Biochemist: What are the starting molecules, and how do they sit together?

Structural biologist: The target is an AlpA family phage regulatory protein from Vibrio: MNTGNQMITNTGTTIEPLTITTREVLETTGFSRSTLTRQEANNGFPKATVARGMYSRKAVYDWLRENGLM

The binder is an antibody Fv: VH: QVQLVESGGGVVQPGRSLRLSCAASGFTVSYSMMHWVRQAPGKGLEWVAVMEFDPDKKDYVDSVKGRFTISRDNSKNTLYLQMNRLRAEDTAVYYCARSVISSDSDNIGKLTFSMDVWGQGTTVTVSS VL: DIQMTQSPSSLSASVGDRVTITCRASQGINNKLGWYQQKPGKAPKRLIYAADFLQSGVPSRFSGSGSGTEFTLTISSVQPEDFVTYYCLQSKSLPLTFGGGTKVEIK

A model of the two together, with the target as the first chain:
């Protein structure tokens, strides 16, 4: 389990965690919780299928890129 | 309460270095896209640099490439701008700004990249 | 790079006037345009995002329109606090670019 947002390799390079919490999703997107639920239901936003309150970071970033938001 | 506070400005001679800090509170700096924007005395706004929430994604206006480095320290929730080889034309008020990628909307048309929170600015004066 | 041409650079108006400010992009930017207000000595404040969406808490006398290359900020009935400077910003591609600004002055 990784409680931080970053991991450090043997060379000191920062690697982003593979998962992203609901809190981070809301802050990154600016969504309210109710808006996030609707984006998941209606607009193909990734669901929190990794664990409760945990999203795939890749899936979230891919969605943002596909919609011209990053 | 979301807030950004810049510091580290000052008066320096050309060729010297300064590091600006932007302390964030009320949100996590690594979860957002963060920018530096400057305004020369009596002039308009100029975008300087972005630090995306992906730490490998940085970009700069051409006039500062190779001289300025944007970075952040997540443990201090702080954004930085390292400014090397300063020139007189770098004289400006420097603002940090947070951008949100979207509004609070389920309408995809409202989702856009936009700077919603700005700091008060810190002044850099480069003079011989 | 995308150039933003903002006009006019300044204008004079009386309280109650309709004020129109225009930005033109050198290439299409879809709706990726914001409008910002800056009072003297203060940081900019967001008014409009995505060309025509009003920021929460901004008075309804402000509106935005346009898409592609031509964009307009309108103040339907200018108030004493609106005699400040306005900027557009394109956010379609890096580097981000501001318009040159419009100073709205009291007549």
């Amino acid at each position: 389990m990784n409680t931080g947002n970053q991991m450090i390799t043997n060379t000191g390079t920062t690697i982003e965690p593979l998962t992203i919490t609901t809190r981070e999703v809301l802050e990154t997107t600016g969504f309210s919780r109710s808006t996030l639920t609707r984006q998941e239901a209606n607009n193909g936003f990734p669901k929190a299928t990794v664990a409760r309150g945990m999203y795939s970071r890749k899936a979230v970033y891919d969605w943002l890129r596909e919609n011209g938001l990053m | 309460q979301v807030q950004l506070v810049e510091s580290g400005g000052g008066v320096v001679q050309p060729g010297r270095s300064l590091r600006l800090s932007c302390a964030a509170s009320g949100f996590t700096v690594s979860y957002s896209m963060m920018h530096w924007v400057r305004q020369a005395p009596g002039k308009g706004l100029e975008w300087v640099a972005v630090m995306e929430f992906d730490p490998d994604k940085k970009d700069y206006v051409d006039s500062v490439k190779g001289r300025f480095t944007i970075s952040r320290d997540n443990s201090k929730n702080t954004l930085y701008l390292q400014m090397n080889r300063l020139r007189a034309e770098d004289t400006a008020v420097y603002y940090c700004a947070r951008s949100v990628i979207s509004s609070d909307s389920d309408n995809i048309g409202k989702l856009t990249f936009s700077m919603d929170v700005w700091g008060q600015g810190t002044t850099v004066t480069v003079s011989s | 790079d995308i150039q933003m041409t903002q006009s006019p650079s300044s204008l004079s108006a009386s309280v109650g006037d309709r004020v129109t400010i225009t930005c033109r992009a050198s290439q299409g930017i879809n709706n990726k345009l914001g409008w910002y207000q800056q009072k003297p000595g203060k940081a900019p404040k967001r008014l409009i995002y995505a060309a025509d969406f009003l920021q929460s808490g901004v008075p309804s006398r402000f509106s935005g329109s346009g898409s592609g290359t031509e964009f307009t900020l309108t103040i339907s009935s200018v108030q004493p606090e609106d005699f400040v400077t306005y900027y557009c910003l394109q956010s379609k591609s890096l580097p981000l670019t501001f318009g040159g600004g419009t100073k709205v002055e009291i007549k």

Numbering is sequential along each chain. All structures and binding effects here are computed, not measured, and may be mistaken. The heavy-chain loops form the interface: CDR-H1 meets target E24, E27 and T28, CDR-H2 lies against Y61 and M70, and CDR-H3 reaches from F31 and L69 to R38 and N43.

Biochemist: The starting design is our first reference. True or false: heavy-chain S105->I with D106->F would outperform it.

Structural biologist: False, a predicted tie, so the reference stays. Their backbones originally hydrogen-bond to target Q39 and N43, and D106 rests against R38. The variant cannot be placed reliably, leaving the tie unexplained.

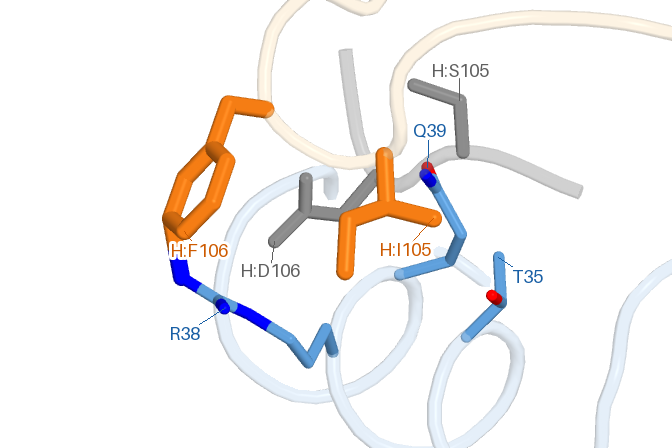
Heavy-chain S105->I and D106->F near target T35, R38 and Q39, with old side chains gray, new ones orange and target residues blue. The close-ups each come from a single predicted structure, whose polar contacts are dashed; the text counts only contacts that most of the models share.

Biochemist: If heavy-chain T28->Q, S102->E, D104->P and I108->T were the only differences, would binding remain the same?

Structural biologist: No, it is predicted to decrease. Proline cannot reproduce D104's side-chain hydrogen bonds to target S32 and T35, and threonine offers N43 less bulk than I108. The new pose is uncertain, and no single substitution can be blamed.

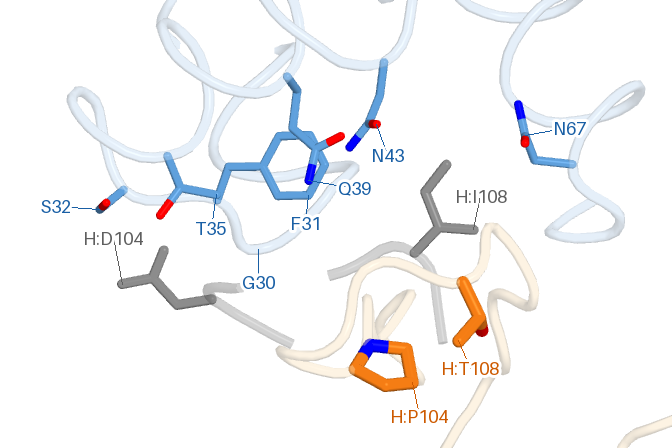
Heavy-chain I108->T and D104->P, overlaid on the reference pose, near target S32, T35 and N43.

Biochemist: Do heavy-chain Y31->K, F53->I, I101->F and S102->H favour binding or disfavour it?

Structural biologist: They disfavour it, by prediction. They remove the rings lying against target E24 and E27 and against T28, Y61 and M70, and enlarge the residue touching L69. Packing may suffer, but no dependable pose emerges.

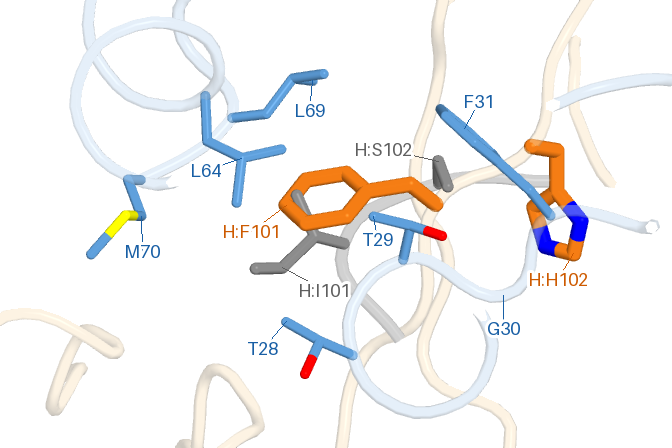
Heavy-chain I101->F and S102->H near target T29, F31 and L69.

Biochemist: Suppose heavy-chain E52->M and D54->S were present. Would this become a poorer binder?

Structural biologist: No, a far better one in the prediction, and the new reference. E52 only grazes target M70, whereas methionine packs against it. D54 brushes R65; serine instead brushes E16, Y61 and M70. Shedding acidic groups beside a largely nonpolar patch plausibly helps, though the substitutions share the credit. Heavy-chain V100 also gains contact with target T29 and G30.

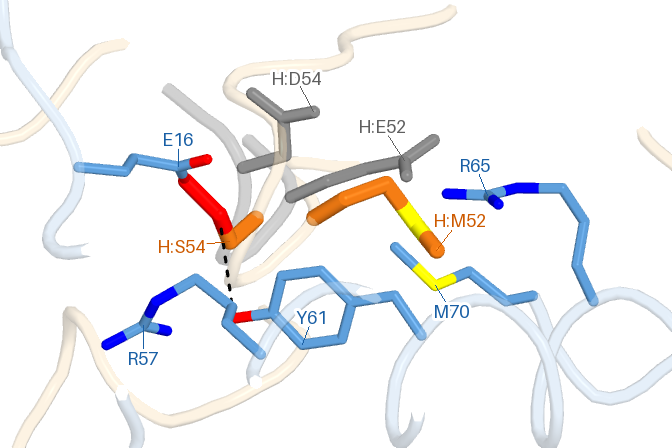
Heavy-chain D54->S and E52->M near target E16, Y61, R65 and M70.

Biochemist: Your verdict on heavy-chain S105->H, D106->N, I108->Q and F113->L: help, hindrance or neither?

Structural biologist: A large predicted hindrance. In the reference, I108 nestles against target N43, W63 and N67, and F113 against L69. Polar glutamine and smaller leucine may fill those sites poorly, but the variant's placement is unresolved.

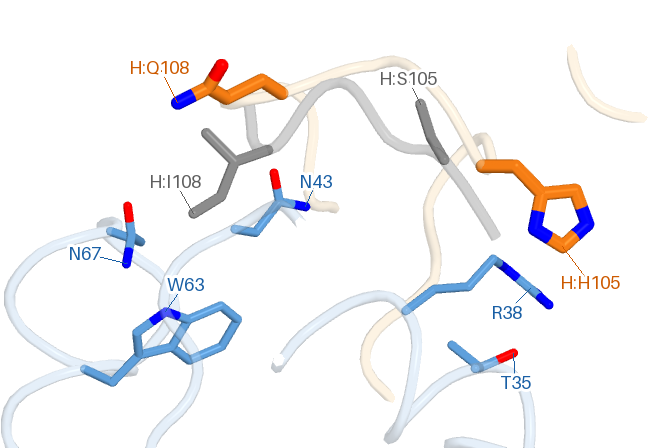
Heavy-chain I108->Q and S105->H, overlaid on the reference pose, near target R38, N43 and W63.

Biochemist: How does heavy-chain S105->Y alone fare against the reference?

Structural biologist: Far worse, as modelled, with no trustworthy pose. S105 bonds to target Q39 through its backbone, which tyrosine also has, so the ring perhaps disturbs the loop's fit. Bulk is not a proven cause, since isoleucine here features in the earlier tie.

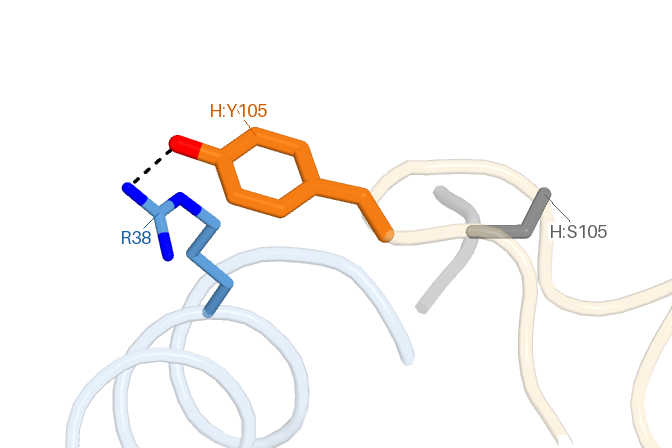
Heavy-chain S105->Y near target R38.

Biochemist: True or false: heavy-chain T28->Y would outperform the reference.

Structural biologist: False, it is expected to underperform badly. The threonine hydrogen-bonds to target R23 and E27. Tyrosine carries its hydroxyl much farther out and probably cannot keep that geometry, though its position is uncertain.

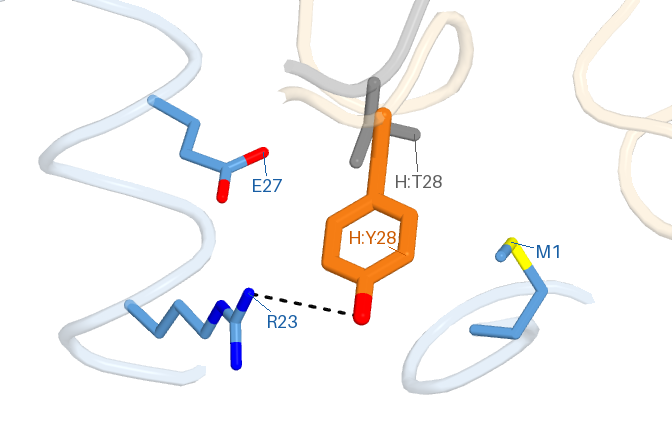
Heavy-chain T28->Y near target R23 and E27.

Biochemist: With only heavy-chain V100->H, I101->D, L111->G and F113->Y changed, would binding remain the same?

Structural biologist: No, computed binding falls sharply. The original residues together cover target T29, G30, F31, W63 and L69. Adding charge and deleting a side chain probably spoils this hydrophobic cluster, although there is no firm pose to inspect.

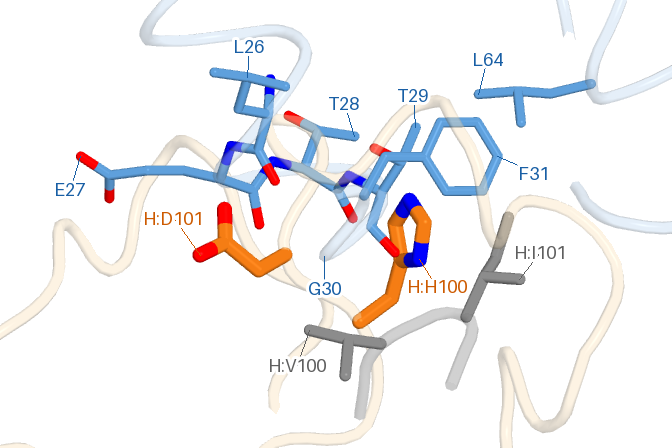
Heavy-chain I101->D and V100->H, overlaid on the reference pose, near target T29, G30 and F31.

Biochemist: Do heavy-chain Y31->W, V100->W, S105->D and L111->I favour binding or disfavour it?

Structural biologist: The prediction strongly disfavours them. Y31 already fits against target E24 and E27, and V100 against T29 and G30, so tryptophans might crowd both sites. Without a reliable pose or separate substitutions, that remains a guess.

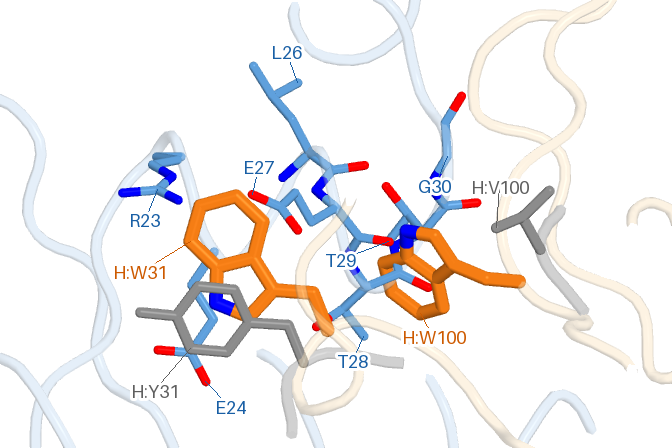
Heavy-chain Y31->W and V100->W, overlaid on the reference pose, near target E24, E27 and G30.

Biochemist: Suppose heavy-chain P55->I were present. Would this become a poorer binder?

Structural biologist: No, a better one by prediction, and it becomes the reference. Proline scarcely reaches target E16, while isoleucine packs against Y61 and M70. That added nonpolar contact may explain the gain in this setting.

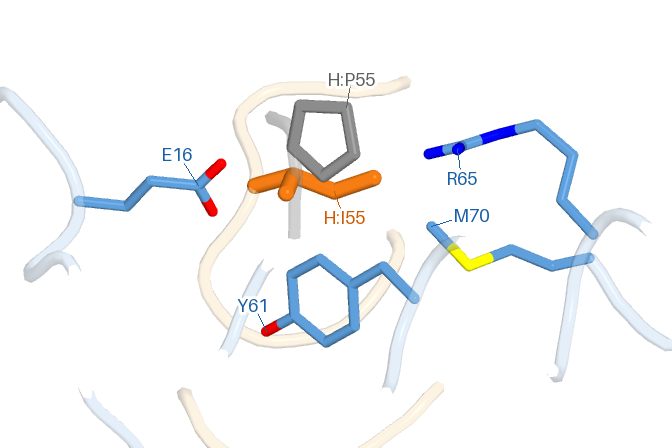
Heavy-chain P55->I near target E16, Y61 and M70.

Biochemist: What is your verdict on heavy-chain I108->V with L111->K?

Structural biologist: A major hindrance, as computed. Valine keeps isoleucine's partners, target N43, W63 and N67. Lysine lies against F31 and L69, where leucine meets W63 and L69, and the pose shifts. A charge among these nonpolar residues is the likelier culprit, but it is not isolated.

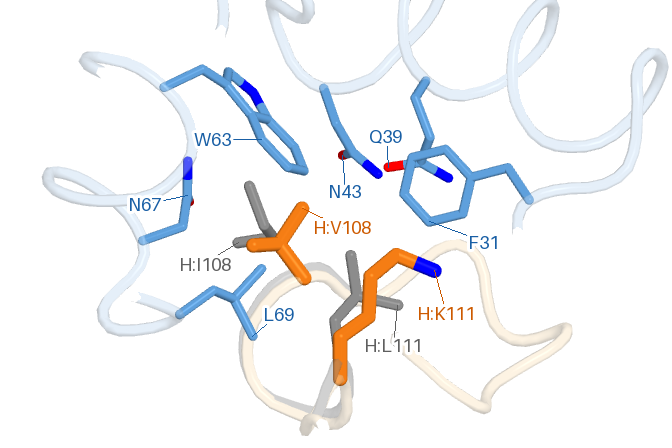
Heavy-chain I108->V and L111->K near target F31, W63 and L69.

Biochemist: How does the variant with heavy-chain F27->L, S99->A, T112->S and F113->W fare?

Structural biologist: It is predicted to fare better and becomes the reference. Tryptophan keeps phenylalanine's packing on target L69 and adds a hydrogen bond to its backbone, which the indole NH can donate. The other substituted residues hardly touch the target. The salt bridge to target R38 also passes from heavy-chain D104 to D106, so the credit is uncertain.

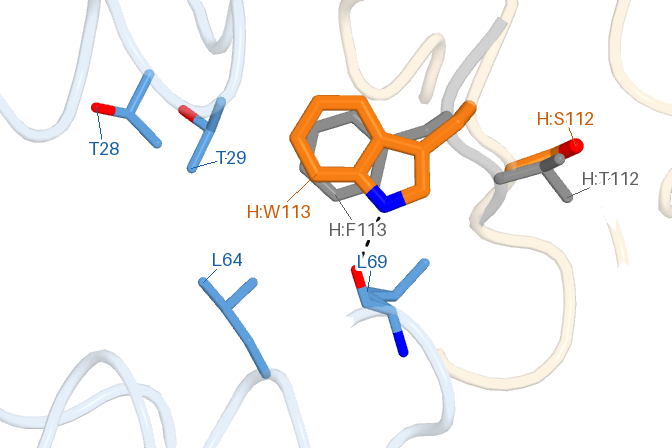
Heavy-chain F113->W and T112->S near target T28, L64 and L69.

Biochemist: True or false: heavy-chain W113->L would outperform this reference.

Structural biologist: False, it falls far short in the prediction. Leucine still touches target L69 but loses the hydrogen bond. This lone substitution suggests that tryptophan's donor, its broad ring, or both matter.

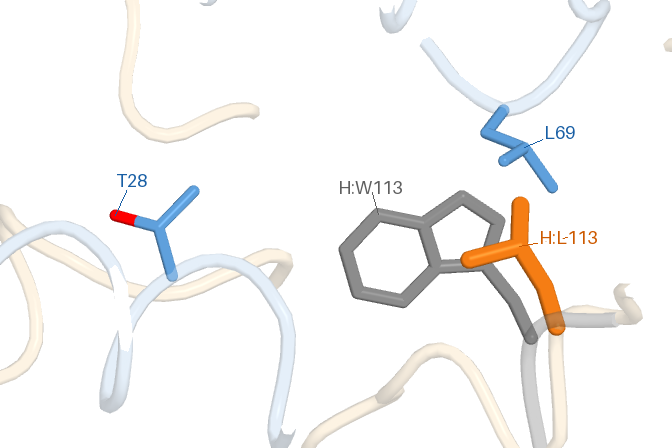
Heavy-chain W113->L near target T28 and L69.

Biochemist: If heavy-chain Y31->E and W113->Y were the only differences, would binding remain the same?

Structural biologist: No, a steep drop is predicted, and the pose becomes doubtful. Glutamate could be repelled by target E24 and E27, where Y31 packs, and the tyrosine at 113 may miss tryptophan's bond to L69.

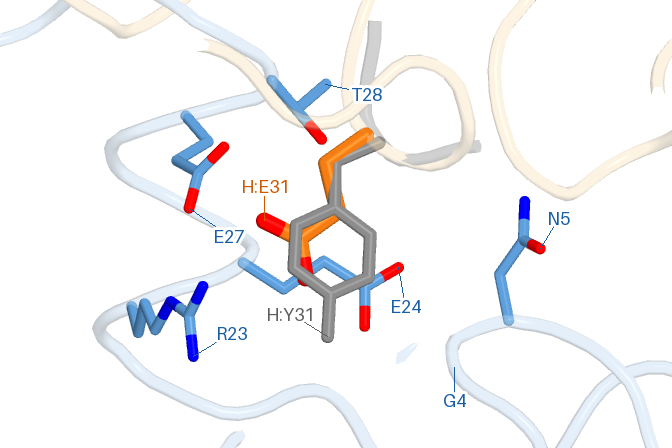
Heavy-chain Y31->E, overlaid on the reference pose, near target E24 and E27.

Biochemist: Do heavy-chain Y31->R and F53->M favour binding or disfavour it?

Structural biologist: They heavily disfavour predicted binding. Arginine forms salt bridges with target E24 and E27 but also approaches positively charged R23. Methionine keeps F53's contacts with target T28, Y61 and M70 while losing L64. The salt bridges apparently cannot offset the combined costs.

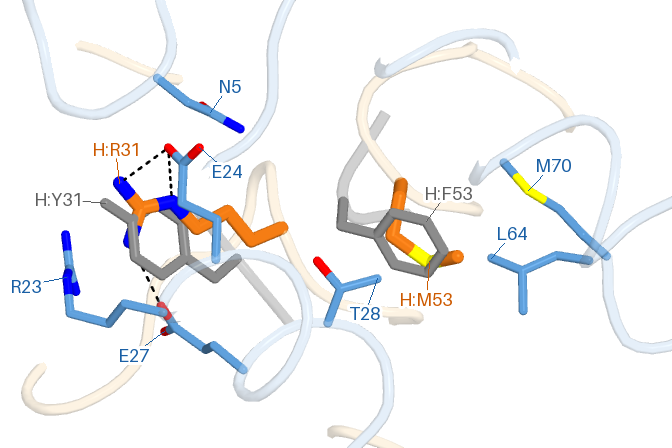
Heavy-chain Y31->R and F53->M near target R23, E24, E27 and L64.

Biochemist: Suppose heavy-chain Y31->Q and S54->I were present. Would this become a poorer binder?

Structural biologist: Yes, much poorer, as modelled. Glutamine packs on target N5 and E24, giving up tyrosine's contact with E27. Isoleucine adds M70 to serine's contact with Y61. Losing the ring may be the cost, but either substitution could be responsible.

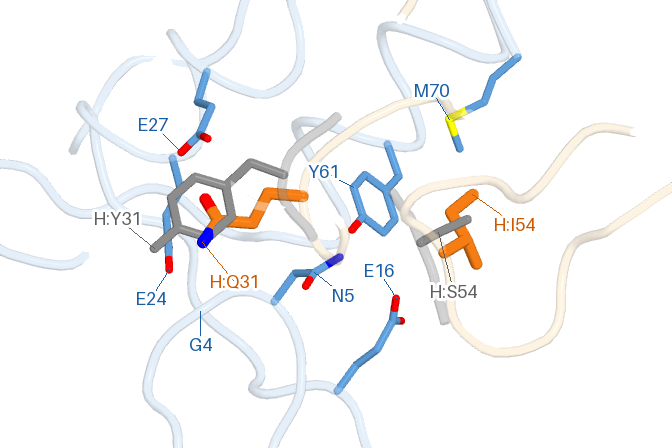
Heavy-chain Y31->Q and S54->I near target N5, E24, Y61 and M70.

Biochemist: And heavy-chain T28->L with F53->S: help, hindrance or neither?

Structural biologist: A severe predicted hindrance. Leucine loses threonine's hydrogen bonding to target E27, and serine abandons phenylalanine's packing against target T28, Y61, L64 and M70. Both replacements make only glancing contact.

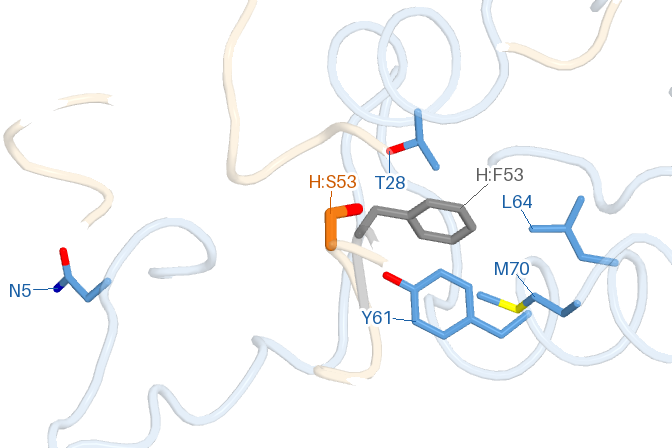
Heavy-chain F53->S near target T28, Y61, L64 and M70.

Biochemist: How does heavy-chain I55->P fare against the reference?

Structural biologist: About equally, by prediction, so isoleucine stays. In this reference it packs on target I15 and E16, with a backbone hydrogen bond to E16. Proline loses that bond but packs on T14 and E16, while heavy-chain M52 regains target M70. Isoleucine's earlier advantage seems to depend on context.

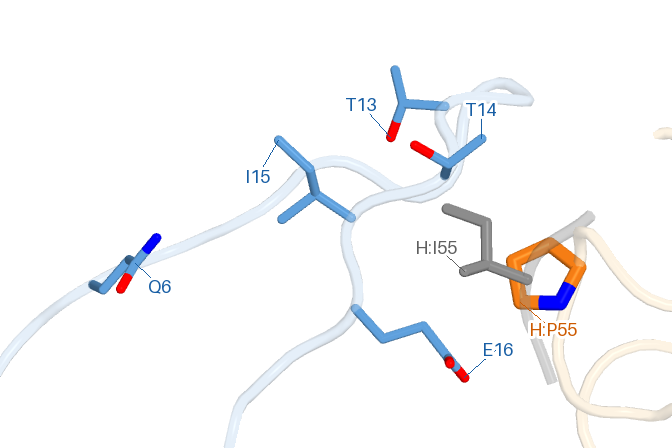
Heavy-chain I55->P near target T14, I15 and E16.

Biochemist: Which design comes out best overall?

Structural biologist: The one carrying heavy-chain F27->L, E52->M, D54->S, P55->I, S99->A, T112->S and F113->W, with the light-chain sequence unchanged. Its interface is confidently modelled, and its predicted binding is far better than the starting design's: VH: QVQLVESGGGVVQPGRSLRLSCAASGLTVSYSMMHWVRQAPGKGLEWVAVMMFSIDKKDYVDSVKGRFTISRDNSKNTLYLQMNRLRAEDTAVYYCARAVISSDSDNIGKLSWSMDVWGQGTTVTVSS VL: DIQMTQSPSSLSASVGDRVTITCRASQGINNKLGWYQQKPGKAPKRLIYAADFLQSGVPSRFSGSGSGTEFTLTISSVQPEDFVTYYCLQSKSLPLTFGGGTKVEIK

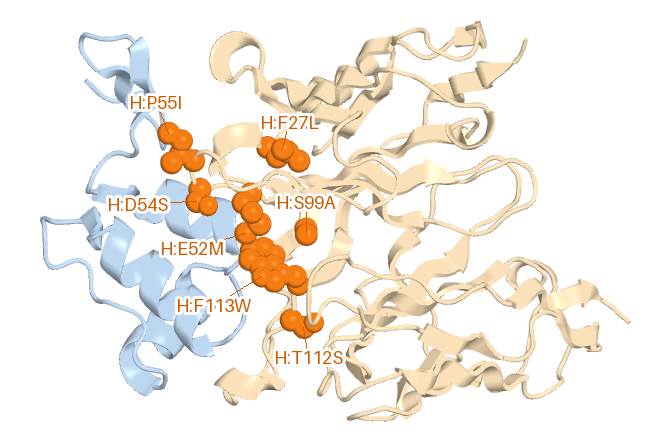
The final complex, with the target pale blue, the binder pale orange and side chains that differ from the start as orange spheres.

Biochemist: So what does this target want from a binder?

Structural biologist: The predictions favour nonpolar packing edged by well-placed hydrogen bonds. In heavy-chain CDR-H3, that means V100, I101, I108 and L111 over target G30, F31, W63 and L69, with W113 bonding to L69's backbone and D106 pairing with R38. In CDR-H2, they favour aromatic F53 and uncharged neighbours at 52 and 54 near target Y61 and M70, while 55 accepts isoleucine or proline. In CDR-H1, they favour a small hydroxyl-bearing residue at 28 and tyrosine at 31, facing target E27.

The clearest things to avoid are tyrosine at heavy-chain 28 or 105 and leucine at 113. Replacing Y31 or F53, or putting charge into the hydrophobic cluster, also looks unfavourable, though that evidence comes only from combined substitutions.